Substitutions in a minibinder against a Panicum GRF-type domain-containing protein

Target, a GRF-type domain-containing protein from Panicum: MAESSSQGSRISVGSRGVRGLLRSRPPVPHREGPLAYEPTVVCVRNRKAPRWILWSDDNSGRRYYRCSRARTDGDCGFYVWYDPEHTTFMKNLLLDLRNAVWELRSKAEDMLS

Starting binder: QDLYGDEYYREFLSKLASLSAEEWAKLISIIADFDADTIYEIYKFIRAANPELGDQFAYGLSGRKEFFLKVLSN

The predicted pose of the binder on its target:
């Protein structure tokens, strides 16, 4: 099965490309949207900056603010960490949490098929 | 049932149970930024293995109203 491994969603906002990047994994969903946080932080263009949670192997669970137009022509380049670097213990715990969430979602998707 | 890599999940749950209050608060702060459905999935997973830890998790996230309403209705 090409669905393969079901590594779950892991990185980058939004999918890129059709098939070769189907294994690109978006972040775990935030709240009702990446702007549903307070207090407001604005980018250099004075737009509320979305807050995201990374799920990369090295920074799982580390939150950051990013330009709302990231990776488009309107990208102002704003990128600011909300969380300092986590301790090694917390990094490993958050990585385990990511893997558990991805696995639970993979199981749910399989049952719906 | 053991499809979740039972030993792996036991170790993970053991880590959760061993967190200091500060570590727990940090973890809860991060999870509070998830959408309510994801929070509920994590809650069910923890509660199934450790009901007391599940209660602690749910009360730590009671400020996420959509999630907590699901907890109270189930």
């Amino acid at each position: 099965m090409a669905e393969s491994s079901s590594q779950g969603s892991r990185i980058s906002v939004g999918s890129r490309g059709v098939r070769g990047l189907l294994r690109s994994r978006p972040p775990v969903p935030h709240r009702e949207g990446p702007l549903a946080y307070e207090p407001t932080v604005v980018c250099v263009r004075n737009r509320k900056a979305p807050r995201w949670i990374l799920w990369s192997d090295d920074n799982s669970g580390r939150r950051y603010y990013r330009c709302s137009r990231a990776r488009t022509d309107g990208d102002c380049g704003f990128y600011v960490w909300y969380d300092p670097e986590h301790t090694t213990f917390m990094k490993n715990l958050l990585l385990d949490l990511r893997n558990a969430v991805w696995e639970l979602r993979s199981k749910a998707e399989d049952m719906l098929s | 049932q053991d499809l979740y890599g039972d030993e792996y999940y036991r170790e993970f749950l053991s880590k959760l149970a061993s967190l200091s209050a500060e570590e727990w608060a940090k973890l809860i702060s991060i999870i509070a930024d998830f959408d309510a459905d994801t929070i509920y999935e994590i809650y069910k997973f923890i509660r199934a293995a450790n009901p007391e830890l599940g209660d602690q998790f749910a009360y730590g996230l009671s400020g996420r109203k959509e999630f907590f309403l699901k907890v109270l209705s189930n």

Nothing was measured; all structures and outcomes here are computed predictions.

The first mutant changed binder Ser29 to Thr, Ile42 to Lys, Phe45 to Trp and Arg64 to Tyr. Its predicted grip on the target loosened greatly. Binder Ile42 had rested against target Leu97 and Val101, and binder Phe45 against target Leu104. Lysine would suit that nonpolar patch poorly, but the mutant could not be placed reliably, and no single cause could be assigned.

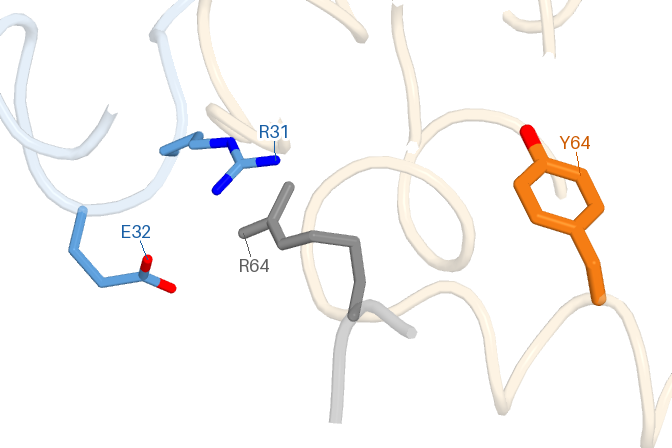
Arg64 to Tyr laid onto the earlier pose, with the old side chain gray, the new one orange, and target Arg31 and Glu32 blue. Here and below, any dashes link polar atoms that lie close in one sampled model; the description keeps to bonds found in a majority of the models.

For binder Ser29 to Thr alone, predicted binding was far lower than for the starting design. The serine had hydrogen bonded to target Arg63 through both backbone and side chain; with threonine, no dependable complex emerged. Threonine keeps the hydroxyl, but its extra methyl may have crowded the site or strained the helix. This substitution could have sufficed for the previous loss.

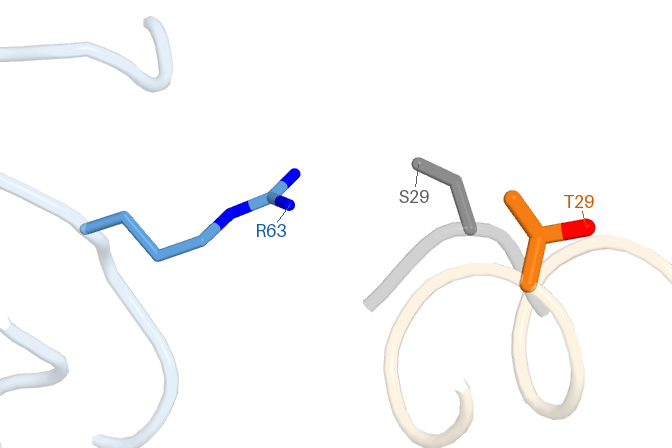
Ser29 to Thr beside target Arg63.

Binding under the binder substitutions Phe12 to Trp, Leu19 to Phe and Asp35 to Gly was predicted to be severely impaired. Phe12 had touched target Leu93 and Leu97, Leu19 target Phe89 and Leu93, and Asp35 had shared a backbone hydrogen bond with target Pro29. The new arrangement was uncertain, leaving both larger rings and a more flexible loop as possible causes.

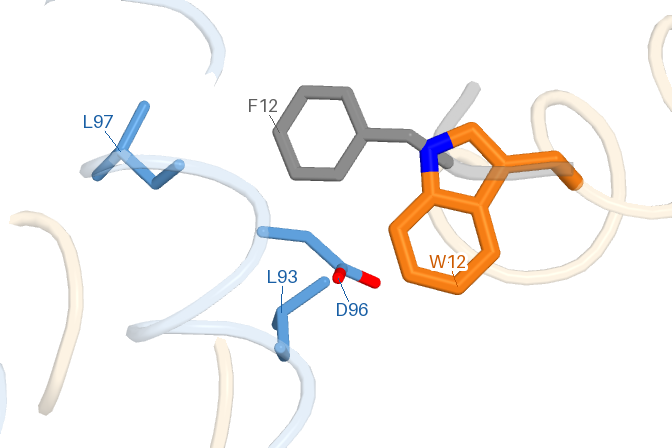
Phe12 to Trp laid onto the earlier pose, with target Leu93, Asp96 and Leu97.

When Lys26 to Ser, Ser29 to Trp, Ile42 to Val and Arg64 to Glu were applied to the binder, predicted binding fell sharply. No trustworthy placement resulted. Serine could not replace the salt bridge from binder Lys26 to target Asp83, and tryptophan was probably too bulky where binder Ser29 had met target Arg63, though these effects were not separated.

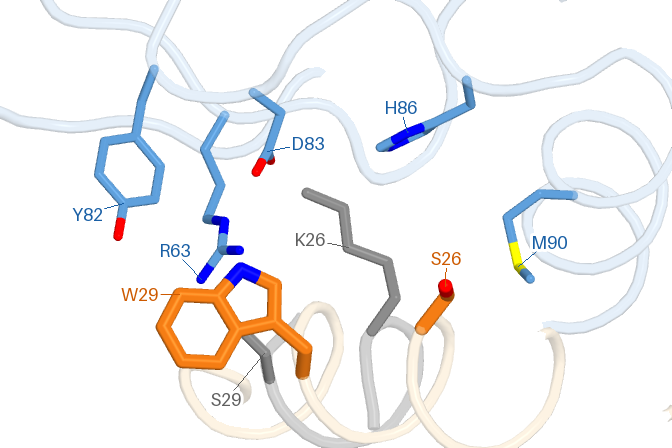
Lys26 to Ser and Ser29 to Trp near target Arg63, Asp83 and Met90.

The modelled grip of the binder's Thr38 to Tyr mutant was about unchanged. A hydrogen bond to target Arg105 gave way to packing against target Val101 and Arg105, while binder Ile31 lost touch with target Leu97. Gains and losses apparently balanced, and the starting design was kept.

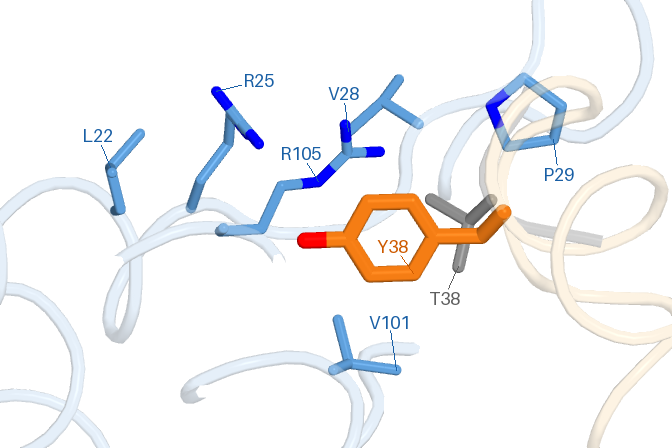
Thr38 to Tyr among target Pro29, Val101 and Arg105.

For binder Leu19 to Phe alone, computed binding was much lower. The leucine had sat in a loop against target Phe89 and Leu93, and the mutant had no well-defined bound position. Both side chains are hydrophobic, so the ring's size or shape was the likelier problem.

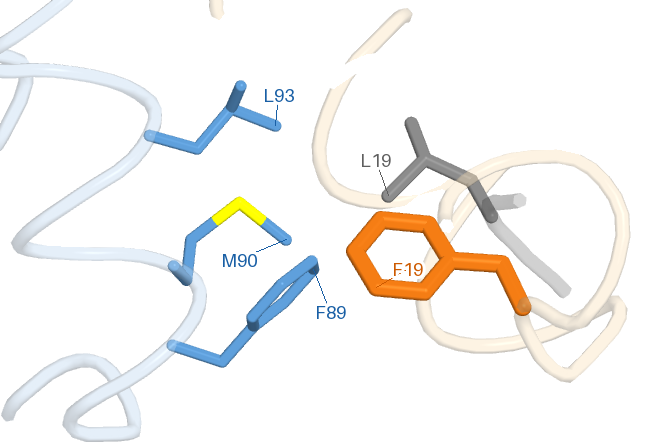
Leu19 to Phe with target Phe89, Met90 and Leu93.

Predicted binding under binder Arg64 to Lys was improved. The arginine, in a loop, had pressed against the similarly charged target Arg31, whereas lysine only grazed target Glu32. Relief of that repulsion plausibly helped. Elsewhere, binder Thr38 gained contact with target Val101, although salt bridges from binder Lys26 to target Asp83 and binder Asp33 to target Arg63 disappeared. This became the best design so far.

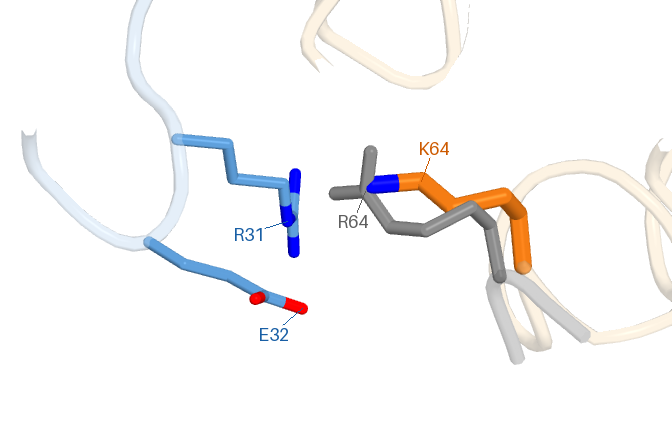
Arg64 to Lys near target Arg31 and Glu32.

When Lys15 to Gln, Leu27 to Val, Asp35 to Glu and Glu66 to Asp were applied to that binder, expected binding dropped steeply. Binder Lys15, Asp35 and Glu66 had formed salt bridges with target Asp96, Arg105 and Arg31, respectively, and binder Leu27 had met target Leu93. Lost charge or altered reach may have upset these contacts, but the complex was too uncertain to tell.

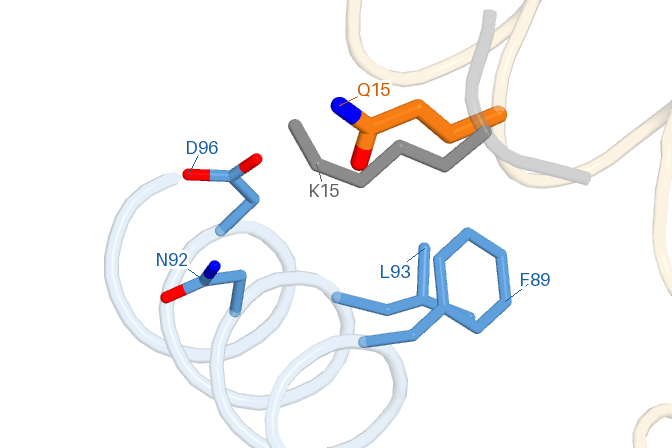
Lys15 to Gln with target Phe89, Asn92, Leu93 and Asp96.

With binder Tyr9 to Phe, Ser18 to Met, Ile30 to Gln and Thr38 to Gln, the predicted grip loosened drastically. No reliable binding geometry remained. Binder Ile30 had lain against target Arg63 and Leu94, and binder Thr38 against target Val101. Polar amides may have suited those packing sites poorly, although neither was tested alone.

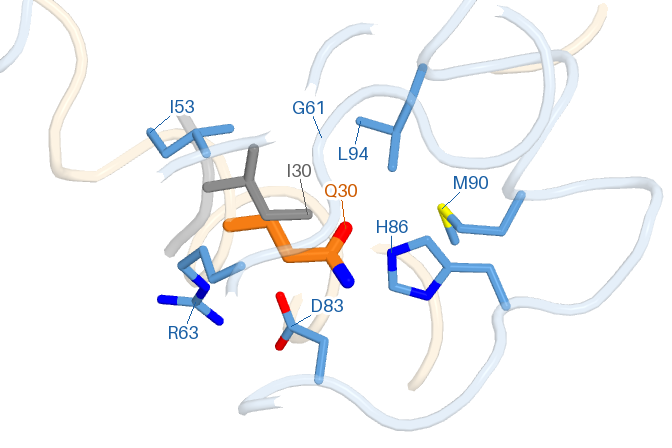
Ile30 to Gln among target Ile53, Arg63 and Leu94.

For binder Gln1 to Met, Ala36 to Glu and Glu66 to Pro, predicted binding was lower. The new Glu36 formed a salt bridge with target Arg31, but proline gave up the one Glu66 had made to the same residue. Binder position 1 had no lasting contact in either form. The relocated charge pair apparently did not make up for the accompanying changes.

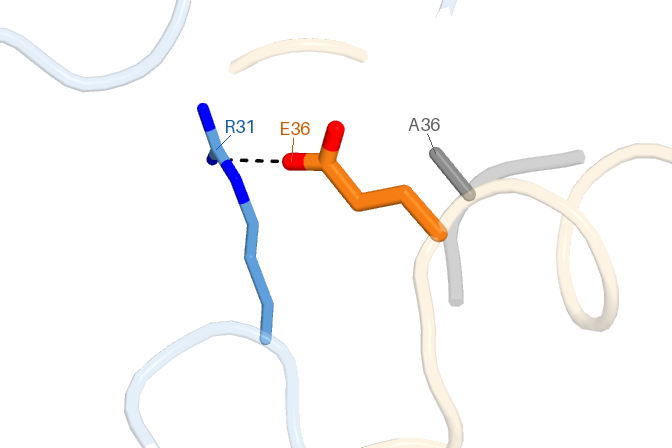
Ala36 to Glu beside target Arg31.

Modelled binding under binder Tyr9 to Asp, Glu23 to Ala and Asp33 to Glu was impaired. Asp33 had touched target Ile53, and the longer glutamate formed salt bridges with target Arg51 and Arg63. However, binder position 9 lost target Ala100, and binder Ala23 kept only a faint contact with target Met90. Such packing losses may have outweighed the new bridges.

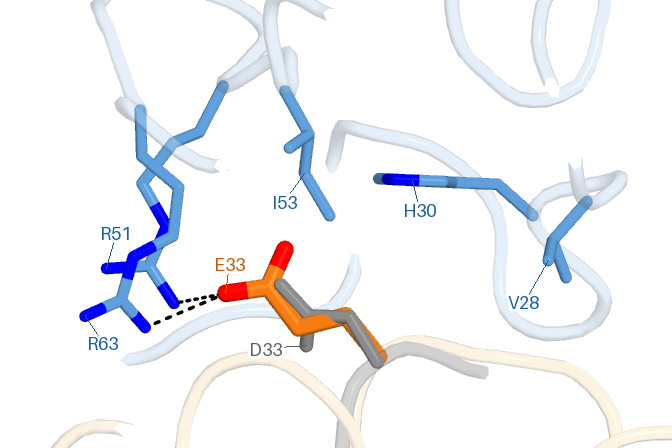
Asp33 to Glu with target Arg51, Ile53 and Arg63.

When Ile30 to Ala was applied to the binder, computed binding went far down. The isoleucine had reached from the second helix to target Arg63 and Leu94, and without it the binder found no convincing position. Together with the glutamine mutant, this suggested a need for nonpolar bulk here.

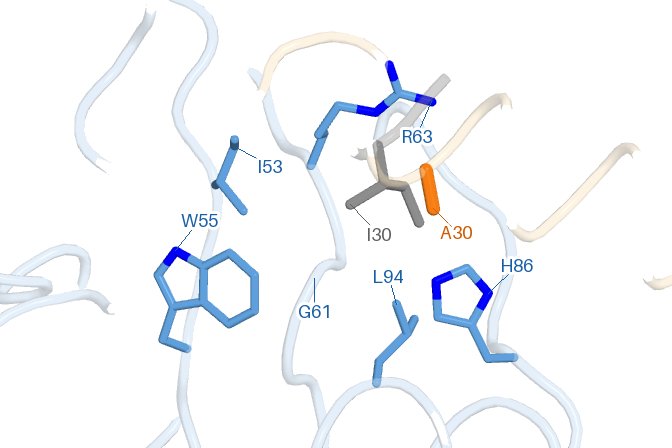
Ile30 to Ala among target Ile53, Gly61, Arg63 and Leu94.

The predicted grip of the binder's Tyr8 to Trp mutant loosened severely. The tyrosine, in the first helix, had lain along target Asn99, Ala100 and Glu103. The mutant could not be positioned with confidence, so its contacts offered no explanation.

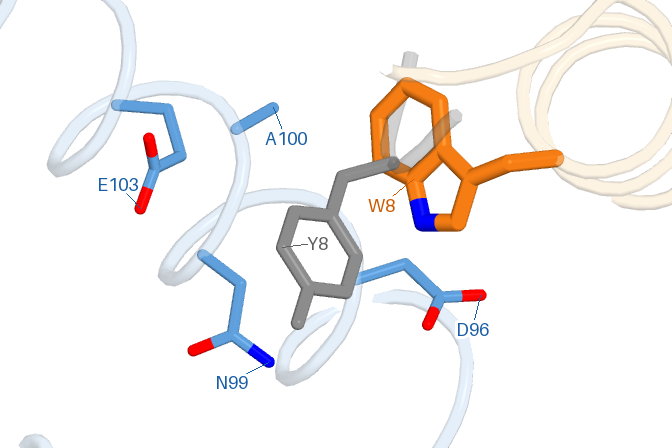
Tyr8 to Trp laid onto the earlier pose, near target Asn99, Ala100 and Glu103.

For binder Tyr8 to Trp, Tyr9 to Ser, Leu19 to Ala and Asp33 to Glu together, predicted binding was higher. Trp8 lay against target Ala100 and Glu103, Ser9 made no persistent contact, and Ala19 kept target Phe89 but not Leu93. Binder Glu33 retained target Ile53 while adding salt bridges to target Arg51 and Arg63 and a backbone hydrogen bond with target Arg31. Since Trp8 alone had fared badly, context mattered; perhaps the smaller neighbour at position 9 gave it room. All four substitutions entered the best design so far, with none singled out for credit.

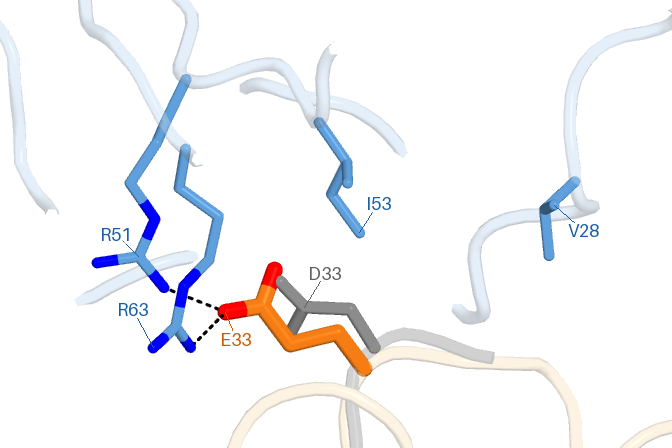
Asp33 to Glu near target Val28, Arg51, Ile53 and Arg63.

Binding under binder Glu11 to Arg, Lys15 to Arg and Phe34 to Tyr was predicted to improve. Glu11 had placed a negative charge near target Asp96; Arg11 formed a salt bridge there instead, and Arg15 preserved the lysine's bridge to the same aspartate. Binder Tyr34 exchanged target Val28 and Leu97 for Pro27 and Ile53, and added a hydrogen bond to its existing contact with target Trp55. Both charge matching and that bond may have helped, and all three substitutions were carried forward.

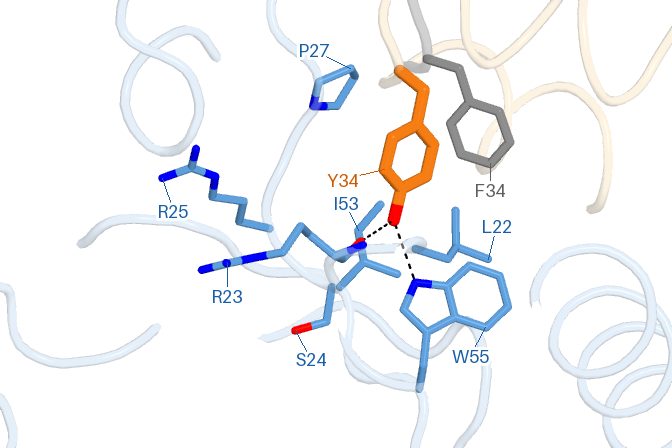
Phe34 to Tyr with target Pro27, Ile53 and Trp55.

When Asp6 to Ser, Arg15 to Lys and Ala17 to Arg were applied to this binder, expected binding went down. Ser6 hydrogen bonded to target Glu103, Lys15 kept the arginine's partners, and position 17 stayed off the interface. These local contacts did not explain the decline. It may have reflected distant losses: the hydrogen bond from binder Tyr34 to target Trp55 and the salt bridge from binder Glu41 to target Arg105.

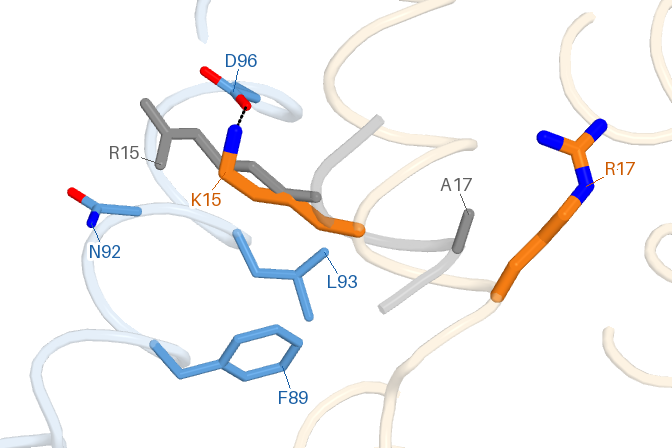
Arg15 to Lys and Ala17 to Arg, with target Phe89, Asn92, Leu93 and Asp96.

With binder Phe12 to Trp, Arg15 to Lys, Lys26 to Arg and Asp35 to Tyr, the modelled grip loosened greatly. Trp12 gained a hydrogen bond to the backbone of target Leu93, Arg26 kept a salt bridge with target Asp83, and Tyr35 met target His30. But the whole binder shifted, its Arg11 losing target Asp96 and its Trp8 losing target Asn99. The added bulk may have displaced it.

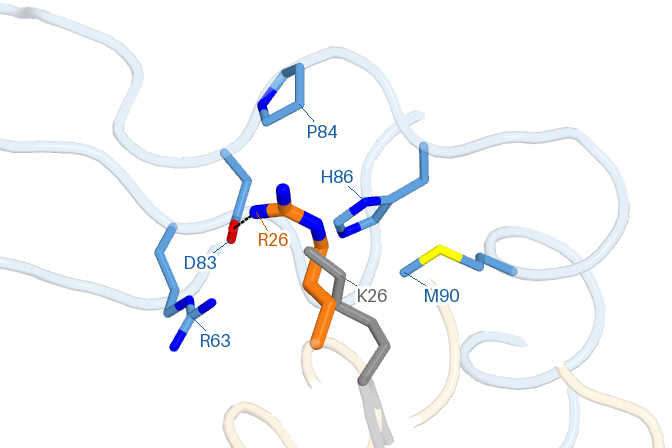
Lys26 to Arg near target Arg63, Asp83, Pro84 and Met90.

For binder Arg11 to Tyr, Arg15 to Asn, Leu16 to Val and Phe45 to Lys, predicted binding was far lower. No credible complex was obtained. Both arginines that had paired with target Asp96 were gone, and a charge replaced the ring that had covered target Leu97, Ala100 and Leu104. Either change could have been costly.

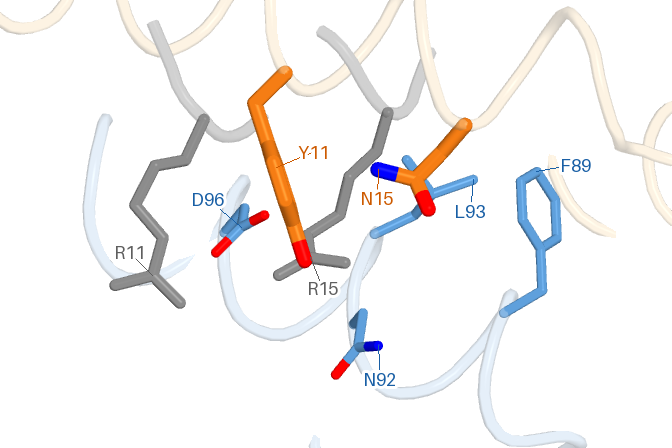
Arg15 to Asn and Arg11 to Tyr near target Phe89, Asn92, Leu93 and Asp96.

The overall best binder carried Tyr8 to Trp, Tyr9 to Ser, Glu11 to Arg, Lys15 to Arg, Leu19 to Ala, Asp33 to Glu, Phe34 to Tyr and Arg64 to Lys. Its interface was modelled with confidence, and its predicted binding was far better than at the start.

Final binder: QDLYGDEWSRRFLSRLASASAEEWAKLISIIAEYDADTIYEIYKFIRAANPELGDQFAYGLSGKKEFFLKVLSN

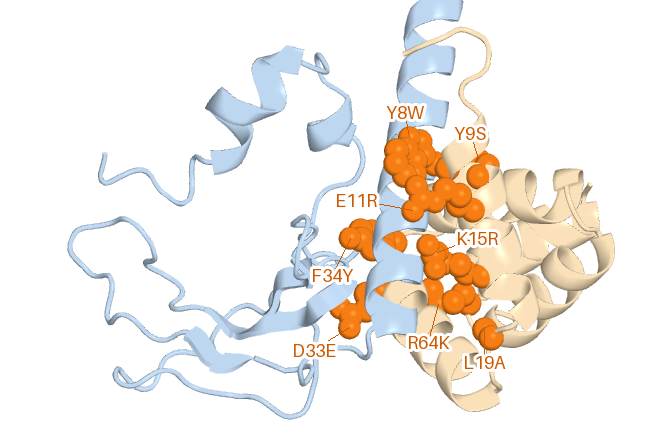
The final complex, with the target pale blue, the binder pale orange and the substituted side chains as orange spheres.

The predictions favored nonpolar cover for the target's helical surface from Phe89 to Leu104, supplied by binder Phe12, Ile42 and Phe45, along with Ile30 against target Ile53 and Leu94. Around this they favored matched charges: positive side chains at binder positions 11 and 15 for target Asp96 and at 26 for target Asp83, and glutamates at 33 for target Arg51 and Arg63 and at 41 for target Arg105. Binder Ser29 and Tyr34 supplied hydrogen bonds to target Arg63 and Trp55, respectively. Many of these preferences rested on contacts or combined substitutions rather than isolated tests.

Single substitutions favored lysine over arginine at binder position 64 and argued against a branched threonine at 29, a small side chain at 30 and a phenyl ring at 19. Tryptophan at 8 was favored only alongside other changes, so extra bulk there was best judged together with its neighbours.